# Heavy- and light-chain mutations in an antibody Fv against a plant MADS-box domain

The target is a MADS-box domain-containing protein from Pentapetalae, a group of flowering plants; MADS-box proteins are transcription factors that bind DNA. The sequence shown may be one domain of a longer protein.

Target sequence: MNIMVRGKIQMKRIENATSRQVTFSKRRNGLLKKAYELSVLCDAEVAVIIFSQKGRLYEFSSTEYVFLS

The binder is an antibody Fv, a heavy chain paired with a light chain, numbered sequentially along each chain as shown.

Starting design: VH: EVQLVQSGAEVKKPGESLRISCKGSGYNFALYNIEWVRQMPGKGLEWMGDIFPDRGITNYSPSFQGHVTISADKSISTAYLQWSSLKASDTAMYYCARLRNTYLYYEVYWGQGTLVTVSS VL: DIVMTQTPLSLPVTPGEPASISCKSSQSLDNGDPDYIELTWYLQKPGQSPQLLIYWASKRASGVPDRFSGSGSGTDFTLKISRVEAEDVGVYYCQNDPDSLSTFGQGTKLEIK

Co-folded model of the target and the binder:
């Protein structure tokens, strides 16, 4: 993730495949962690579904299978 | 319960085609990868590739790219492994497996295996 | 491709004694989150399909006895059995299971001597 500063941020696809995989794994887990924390700390009903470009599903849901049924 | 049931054992000759199957039940089949794993007699496990059935996205090990075809028919919850021309070296046990990766846990369910014997 | 190298390939053990299996990857498996290293251990008992033992390098799968433990990071991973029992006989595999390409180690055959 680029450090956010005031002004325009240009997001660009990571071209190196190994770097892209490492970034995907870290950002994916960070997103899922935030969703889990929101559900536990705030009693929110949360679901996150991530399909990688290679077709693998990563998920979290505070209510089982609502989006996958 | 989640189950993966594979098609029965096959005895084939070199040059013949073959398609074996892996039927998943007890879950939303289209949304979870099916992986294929080869085990040659007396040898270890080899990852062949996988498929995401919803969109038919496949990934192959370089060792198997171009040698087999992985496909799925999500309408009948079935994945396939296919050869257009079998070789004696294709003699092996073939397993399918289904992964589930959540933030809290990781699960794998395995099929019972399909023995393919290719002999002259 | 990442190569997974297991040592030893054959491991005779006296019942009740500890066992240790090494798995080394040709490239680091670090992904910035040590709780989610994509390194998996399986046991294949004679005549059976593989069964999951350890995921994310160190987490025991459901139903796996606590005598099994996994550890490691980077390129070096270890599976330990604190006290080997007769039911532990079989072939142990490590697997790098990232998003796209997966590879297994060669396997370690654990036998009772």

The structures and binding effects described here are all computed: they are a prediction model's reasonable estimates, and none has been measured.

## The site and the starting interface

The site combines target helices carrying Q21, F24, R28, N29, L32, K33 and Y36 with strands running from F51 to S61. It is greasy in places (F51, L57, F60), basic in others (R28, K33, K54, R56), and has an acidic point at E59.

In the starting model, heavy CDR-H3 lies along the strand at E59. Heavy N101 and Y103 pair with it backbone to backbone, R100 forms a salt bridge with it, and Y103 and L104 cover the greasy patch around target Y36 and F60. Heavy E35 and light D97 both form salt bridges with R56, light E38 does so with R28, and light D99 hydrogen-bonds to S52 and Y58.

Each trial changes the template, the best design so far, and a variant replaces it only if predicted to bind better.

## Trial 1: heavy Y105I

Y105 sits late in CDR-H3 and has no steady contact with the target. The Y105I binder is predicted to be looser than the template, which stays as it is. I105 makes no steady contact either, but the backbone pairing of heavy N101 and Y103 with E59 disappears, as does the packing of L31 on F51. The effect therefore looks indirect; perhaps the large aromatic ring helps hold the loop in shape.

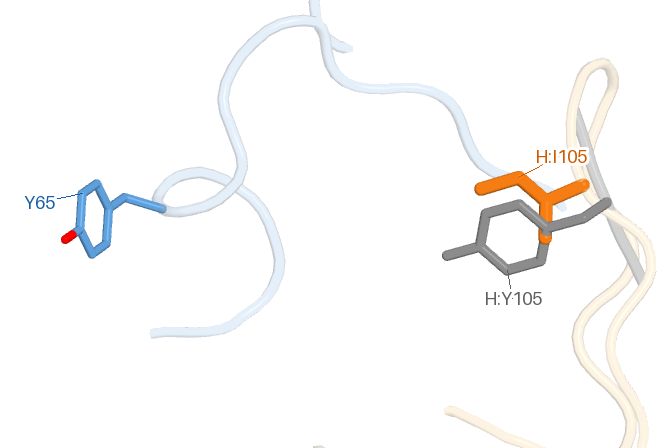
Close-up of heavy Y105I near target Y65, with the old side chain in gray, the new one in orange and the target in blue. Only one of the repeated predictions is pictured each time, with dashes for its possible hydrogen bonds; the text counts only contacts that most of the models share.

## Trial 2: heavy Y103V

Y103, in the middle of CDR-H3, packs on L32, K33, Y36 and F60 of the target and pairs with E59 through its backbone. Once Y103V is made, the modelled interaction with the target is undermined, and the template is kept. V103 still reaches the same four residues but loses the backbone pairing. New salt bridges from heavy D50 to R56 and from light D33 and D35 to K33 do not make up the difference. Valine is smaller and has no ring, so it probably fills this patch less well.

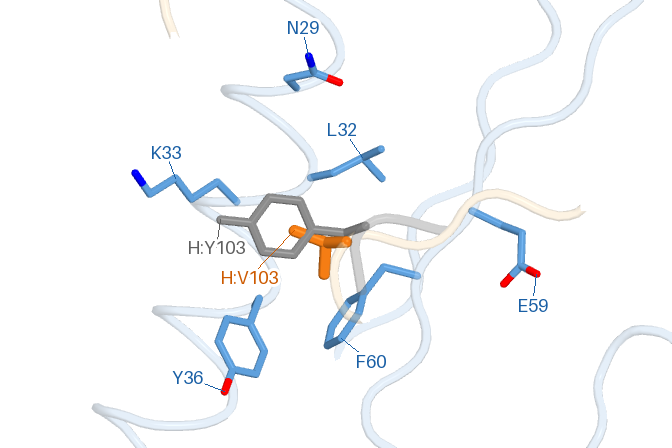
Close-up of heavy Y103V with target residues N29, L32, K33, Y36, E59 and F60.

## Trial 3: heavy N101Y and T102N

These neighbors lie in CDR-H3. N101 packs on Y58 and pairs with E59 through its backbone, while T102 packs on E59. Scoring the double mutation suggests better binding to the target, so Y101 and N102 both enter the template. Each new residue keeps its predecessor's listed contacts, and heavy Y32 now also packs on E59. Tyrosine's larger aromatic surface may cover Y58 better, but the two mutations are not tested separately.

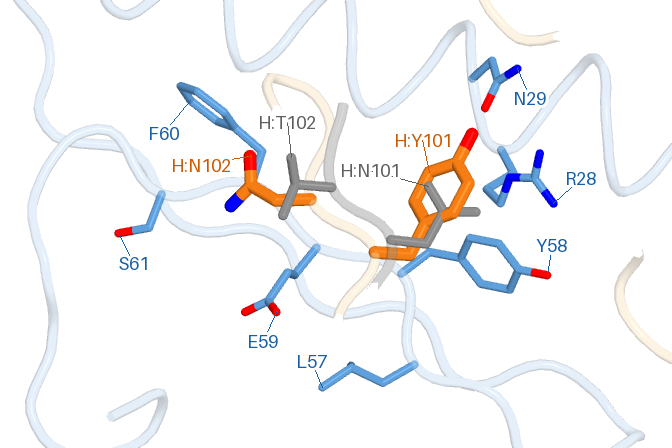
Close-up of heavy N101Y and T102N with target residues R28, N29, L57, Y58, E59, F60 and S61.

## Trial 4: heavy N28T and L31G

Both positions are in CDR-H1. N28 makes only slight contact with F67 and S69, whereas L31 packs on F51. In this variant, the binder's predicted hold on the target is weaker, and the template stands. T28 has no steady contact and G31 only grazes L57. Salt bridges from heavy E35 to R56 and from R100 to E64 are also lost. Glycine has no side chain to cover F51, a plausible part of the cause, though N28T may contribute.

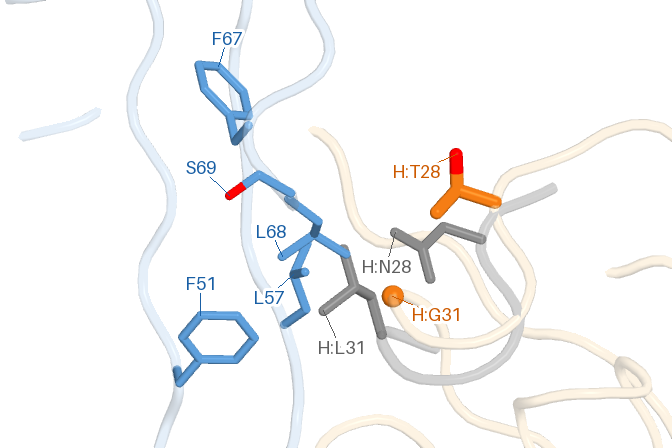
Close-up of heavy N28T and L31G with target residues F51, L57, F67, L68 and S69.

## Trial 5: heavy Y32L and N102R

Y32, in CDR-H1, packs on L57 and E59 and hydrogen-bonds to E59. N102, in CDR-H3, packs on E59. In our computational screen, this pair is predicted to weaken binding, and neither mutation is kept. L32 still packs on L57 but no longer touches E59; R102 packs on E59 with no salt bridge seen. Heavy L104 also loses its contact with F60. The contacts do not show which mutation does the harm.

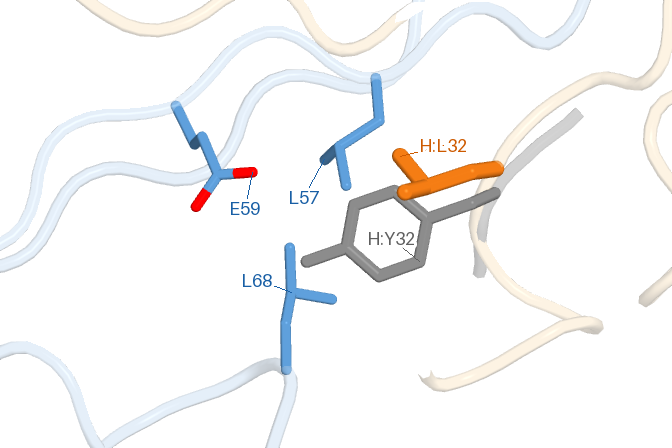
Close-up of heavy Y32L with target residues L57, E59 and L68.

## Trial 6: heavy Y32F

This mutation tests position 32 alone, removing only the hydroxyl from a tyrosine that packs on L57 and E59 and hydrogen-bonds to E59. The variant is predicted to bind about on par with the template, which remains unchanged. F32 packs on L57 and F67. Its hydrogen bond to E59 is gone, but heavy N102 now forms one, which may compensate.

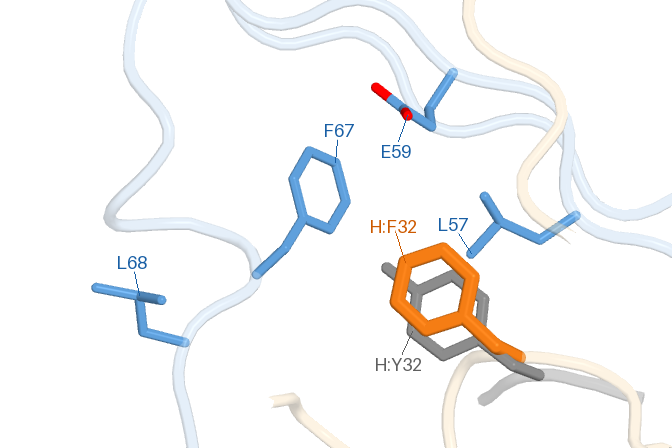
Close-up of heavy Y32F with target residues L57, E59, F67 and L68.

## Trial 7: heavy N28R and light S100D

Heavy N28 lightly touches F67 and S69 from CDR-H1, and light S100 packs on K54 from CDR-L3. With both mutations made, the interaction is predicted to be preserved much as in the template, which is retained. The R28 side chain hydrogen-bonds to the backbone of F67, and D100 still packs on K54. Meanwhile, heavy R100 loses its salt bridge with E64. Gains and losses may simply cancel, but the separate effects are unknown.

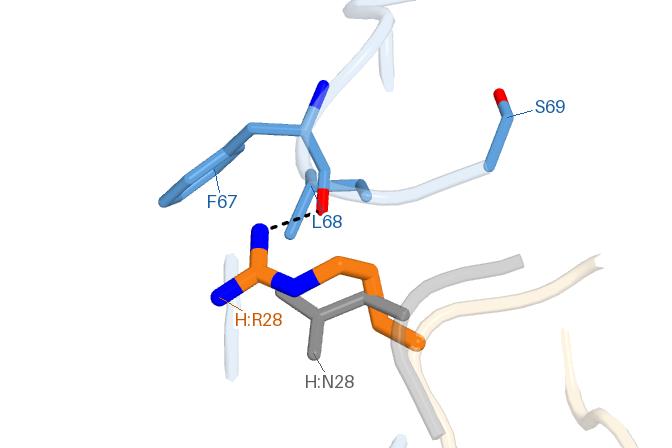
Close-up of heavy N28R with target residues F67, L68 and S69.

## Trial 8: heavy N33D and L104Y

N33, in CDR-H1, lightly touches G55 and R56. L104, in CDR-H3, packs on target Y36 and F60. Scoring this pair suggests poorer binding to the target, and the template holds. D33 gains a salt bridge with R56, and Y104 covers the same two residues as before. Elsewhere, heavy N59 loses its hydrogen bond to the backbone of K54, and R100 loses its salt bridge with E64. Tyrosine may be too bulky for the place leucine fills, though the pair leaves this open.

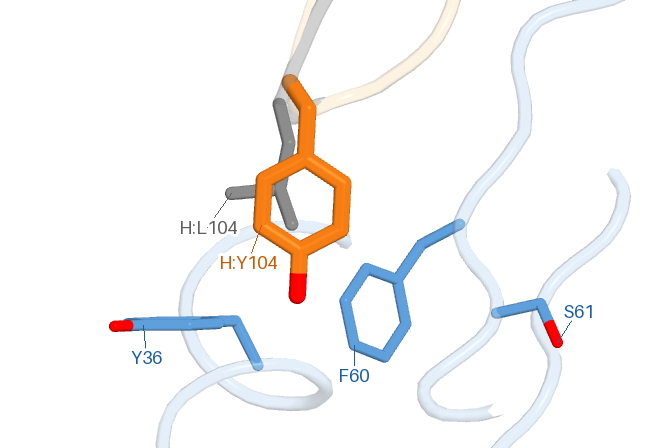
Close-up of heavy L104Y with target residues Y36, F60 and S61.

## Trial 9: heavy N102V

Here N102, which packs on E59, changes alone. In the N102V variant, the binder's hold on the target is predicted to be weaker, so asparagine stays in the template. V102 also packs on E59, but R100 loses its salt bridge with E64 and L104 its contact with F60. Valine is nonpolar, probably a poorer neighbor than asparagine for a charged glutamate.

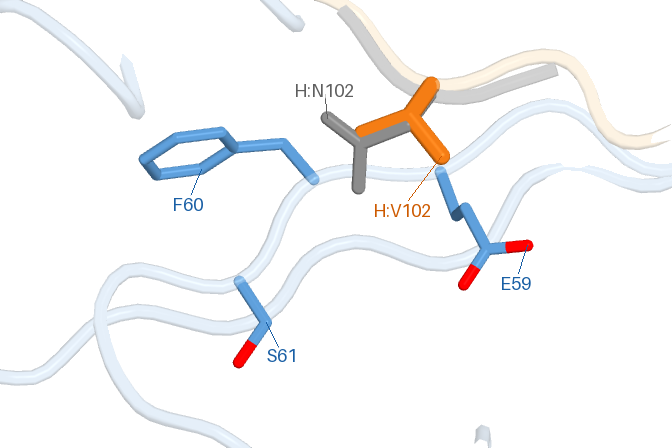
Close-up of heavy N102V with target residues E59, F60 and S61.

## Trial 10: heavy Y32N and F52I

Y32 packs on L57 and E59 and hydrogen-bonds to E59; F52, in CDR-H2, packs on F51 and G55. In our computational screen, this pair is predicted to leave binding about unchanged, and the template is not replaced. N32 has no steady contact, while I52 packs on F51, G55 and L57. Heavy N102 gains a hydrogen bond to E59, but light E38 loses its salt bridge with R28. Isoleucine is also greasy, which may be why it serves at position 52.

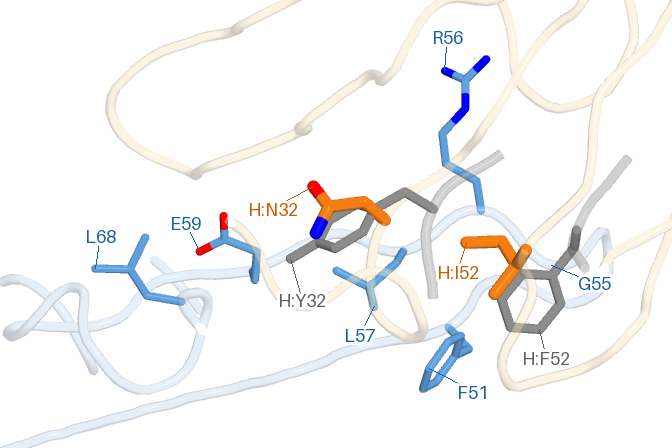
Close-up of heavy Y32N and F52I with target residues F51, G55, R56, L57, E59 and L68.

## Trial 11: heavy R100M and light D97E

Heavy R100 packs on E59 and forms salt bridges with E59 and E64. Light D97, in CDR-L3, has both a salt bridge and a backbone hydrogen bond to R56. The double variant is predicted to be a looser binder than the template, which carries on. M100 only skims E59, and E97 keeps the backbone hydrogen bond but not the salt bridge. Methionine has no charge with which to answer the two glutamates, a likely contributor alongside the change at D97.

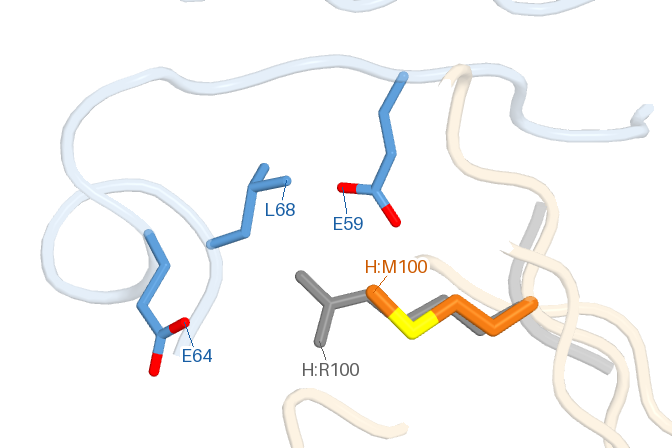
Close-up of heavy R100M with target residues E59, E64 and L68.

## Trial 12: heavy L104V and light D99Y

Heavy L104 packs on target Y36 and F60. Light D99, in CDR-L3, hydrogen-bonds to S52 and Y58 and packs on K54 and Y58. Once both mutations are made, the interaction is predicted to be undermined, and the template persists. V104 keeps its two contacts, but Y99 moves to Q21 and F24, giving up both hydrogen bonds. Heavy E35 also loses its salt bridge with R56. Losing the aspartate's polar contacts probably matters, though L104V may share the blame.

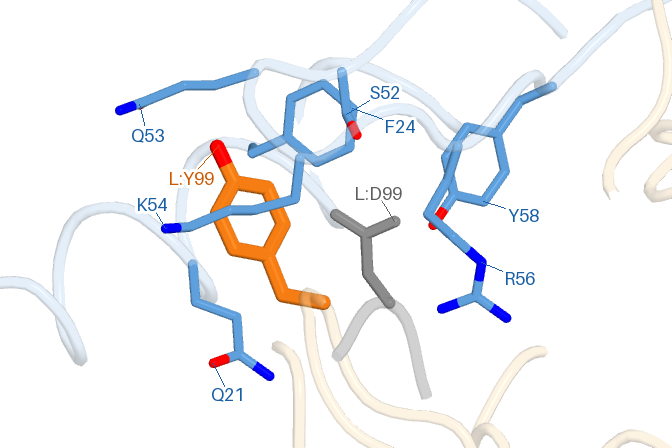
Close-up of light D99Y with target residues Q21, F24, S52, Q53, K54, R56 and Y58.

## Trial 13: light P98E

P98 lies in CDR-L3 between D97 and D99, and its backbone hydrogen-bonds to R56. Scoring P98E suggests better binding to the target, so E98 joins Y101 and N102 in the template. E98 itself only brushes Q21, and the backbone hydrogen bonds from positions 97 and 98 to R56 are gone. Light D99 now packs on Q21, and heavy I57 on K54. These contacts do not clearly explain the gain; an added negative charge near a basic surface is one possibility.

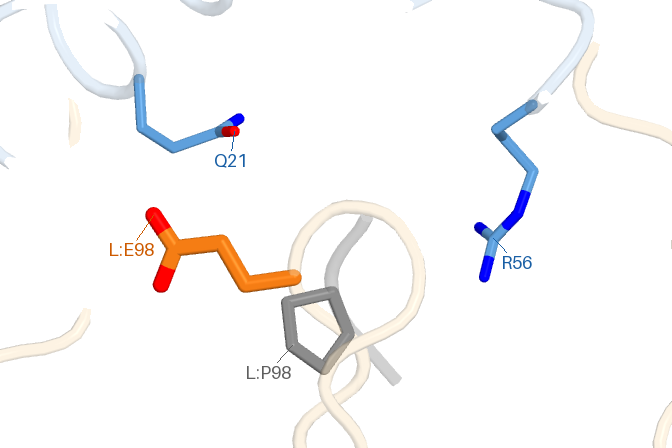
Close-up of light P98E with target residues Q21 and R56.

## Trial 14: heavy Y32R

In the current template, Y32 packs on L57 and hydrogen-bonds to E59. In the Y32R variant, the binder's predicted hold on the target is about the same, and tyrosine is retained. R32 still packs on L57, forms a salt bridge with E59, and hydrogen-bonds through its side chain to the backbone of L68. Its positive charge suits E59, which may make up for losing the tyrosine.

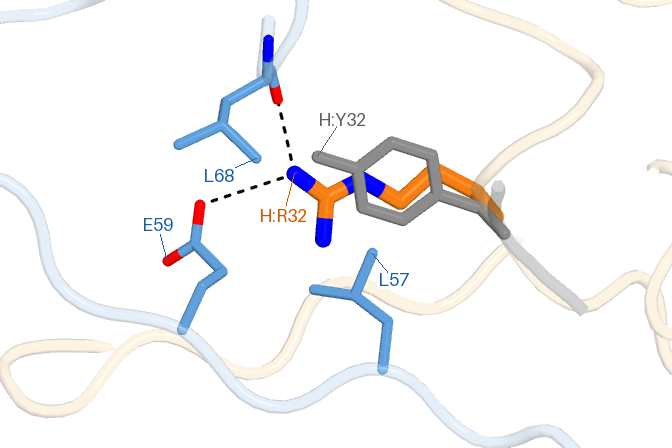
Close-up of heavy Y32R with target residues L57, E59 and L68.

## Trial 15: light S100D

S100 packs on K54, and this time it changes alone, with E98 already present. In our computational screen, S100D is predicted to weaken binding by a large margin, and serine is kept. D100 even gains a salt bridge with K54, but heavy Y32 loses L57, heavy N59 loses its packing on K54, and light D99 loses Q21. A fourth acid directly after D97, E98 and D99 may create repulsion that outweighs the new salt bridge.

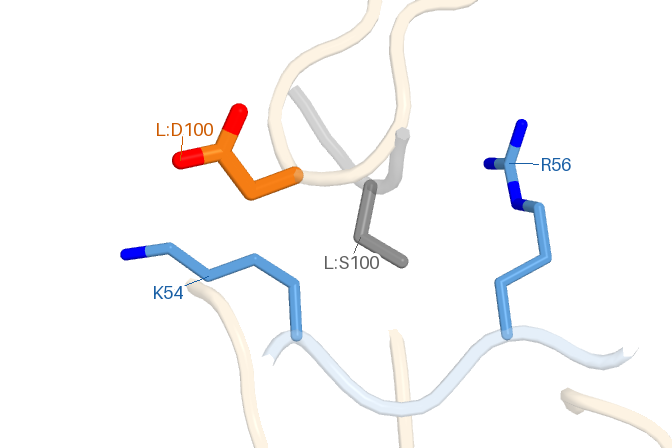
Close-up of light S100D with target residues K54 and R56.

## Trial 16: light D99N

D99 packs on Q21 and hydrogen-bonds to S52 and Y58. The D99N binder is predicted to be looser than the template, so aspartate stays. N99 keeps Q21 and S52 but loses the hydrogen bond to Y58. Asparagine is similar in size but uncharged, so the negative charge itself seems useful here.

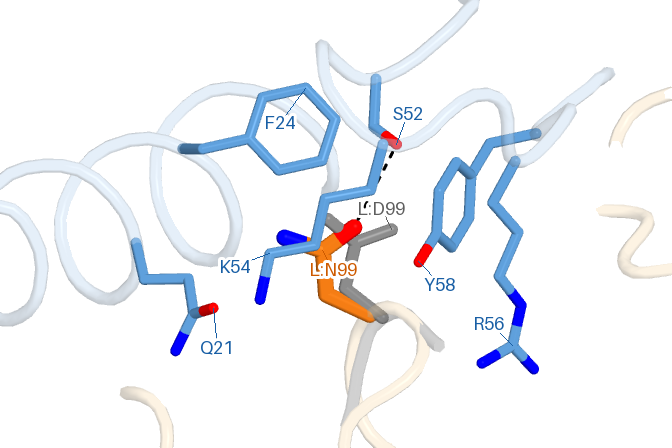
Close-up of light D99N with target residues Q21, F24, S52, K54, R56 and Y58.

## The final design

The best design carries heavy N101Y and T102N and light P98E. It is predicted to bind far better than the starting design, with a confidently modelled interface.

Final design: VH: EVQLVQSGAEVKKPGESLRISCKGSGYNFALYNIEWVRQMPGKGLEWMGDIFPDRGITNYSPSFQGHVTISADKSISTAYLQWSSLKASDTAMYYCARLRYNYLYYEVYWGQGTLVTVSS VL: DIVMTQTPLSLPVTPGEPASISCKSSQSLDNGDPDYIELTWYLQKPGQSPQLLIYWASKRASGVPDRFSGSGSGTDFTLKISRVEAEDVGVYYCQNDEDSLSTFGQGTKLEIK

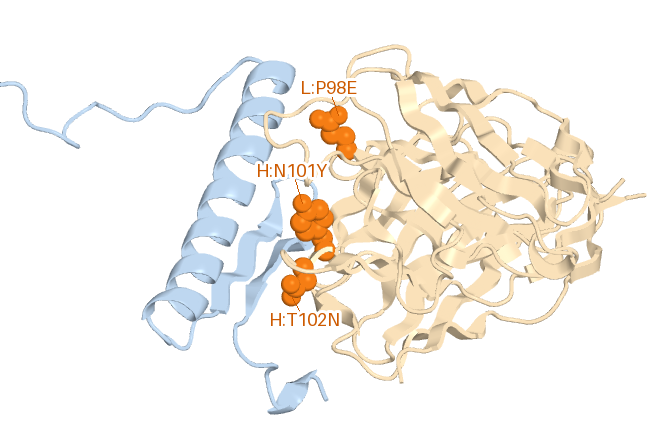
The whole final complex, with the target in pale blue, the binder in pale orange and the side chains that differ from the start as orange spheres.

## What this target wants from a binder

The predictions favor a heavy CDR-H3 that lies along the strand at E59. Position 103 wants a large aromatic side chain over L32, K33, Y36 and F60, since valine falls short. Position 104 seems to want leucine, although tyrosine and valine were each tried only alongside another mutation. An arginine at 100 suits E59 and E64, with similar doubt. Asparagine at 102 is favored over valine, and tyrosine at 101 came in with it as a pair. Y105 is best left alone despite touching nothing steadily.

In CDR-H1, position 32 is tolerant: phenylalanine and arginine do about as well as tyrosine. L31 probably earns its place on F51, and a greasy residue at 52 appears sufficient.

In CDR-L3, the predictions favor acids at 98 and 99, and probably at 97, facing a basic surface. More charge is not always better, however: with those three in place, an aspartate at 100 is strongly disfavored, and serine is the safer choice.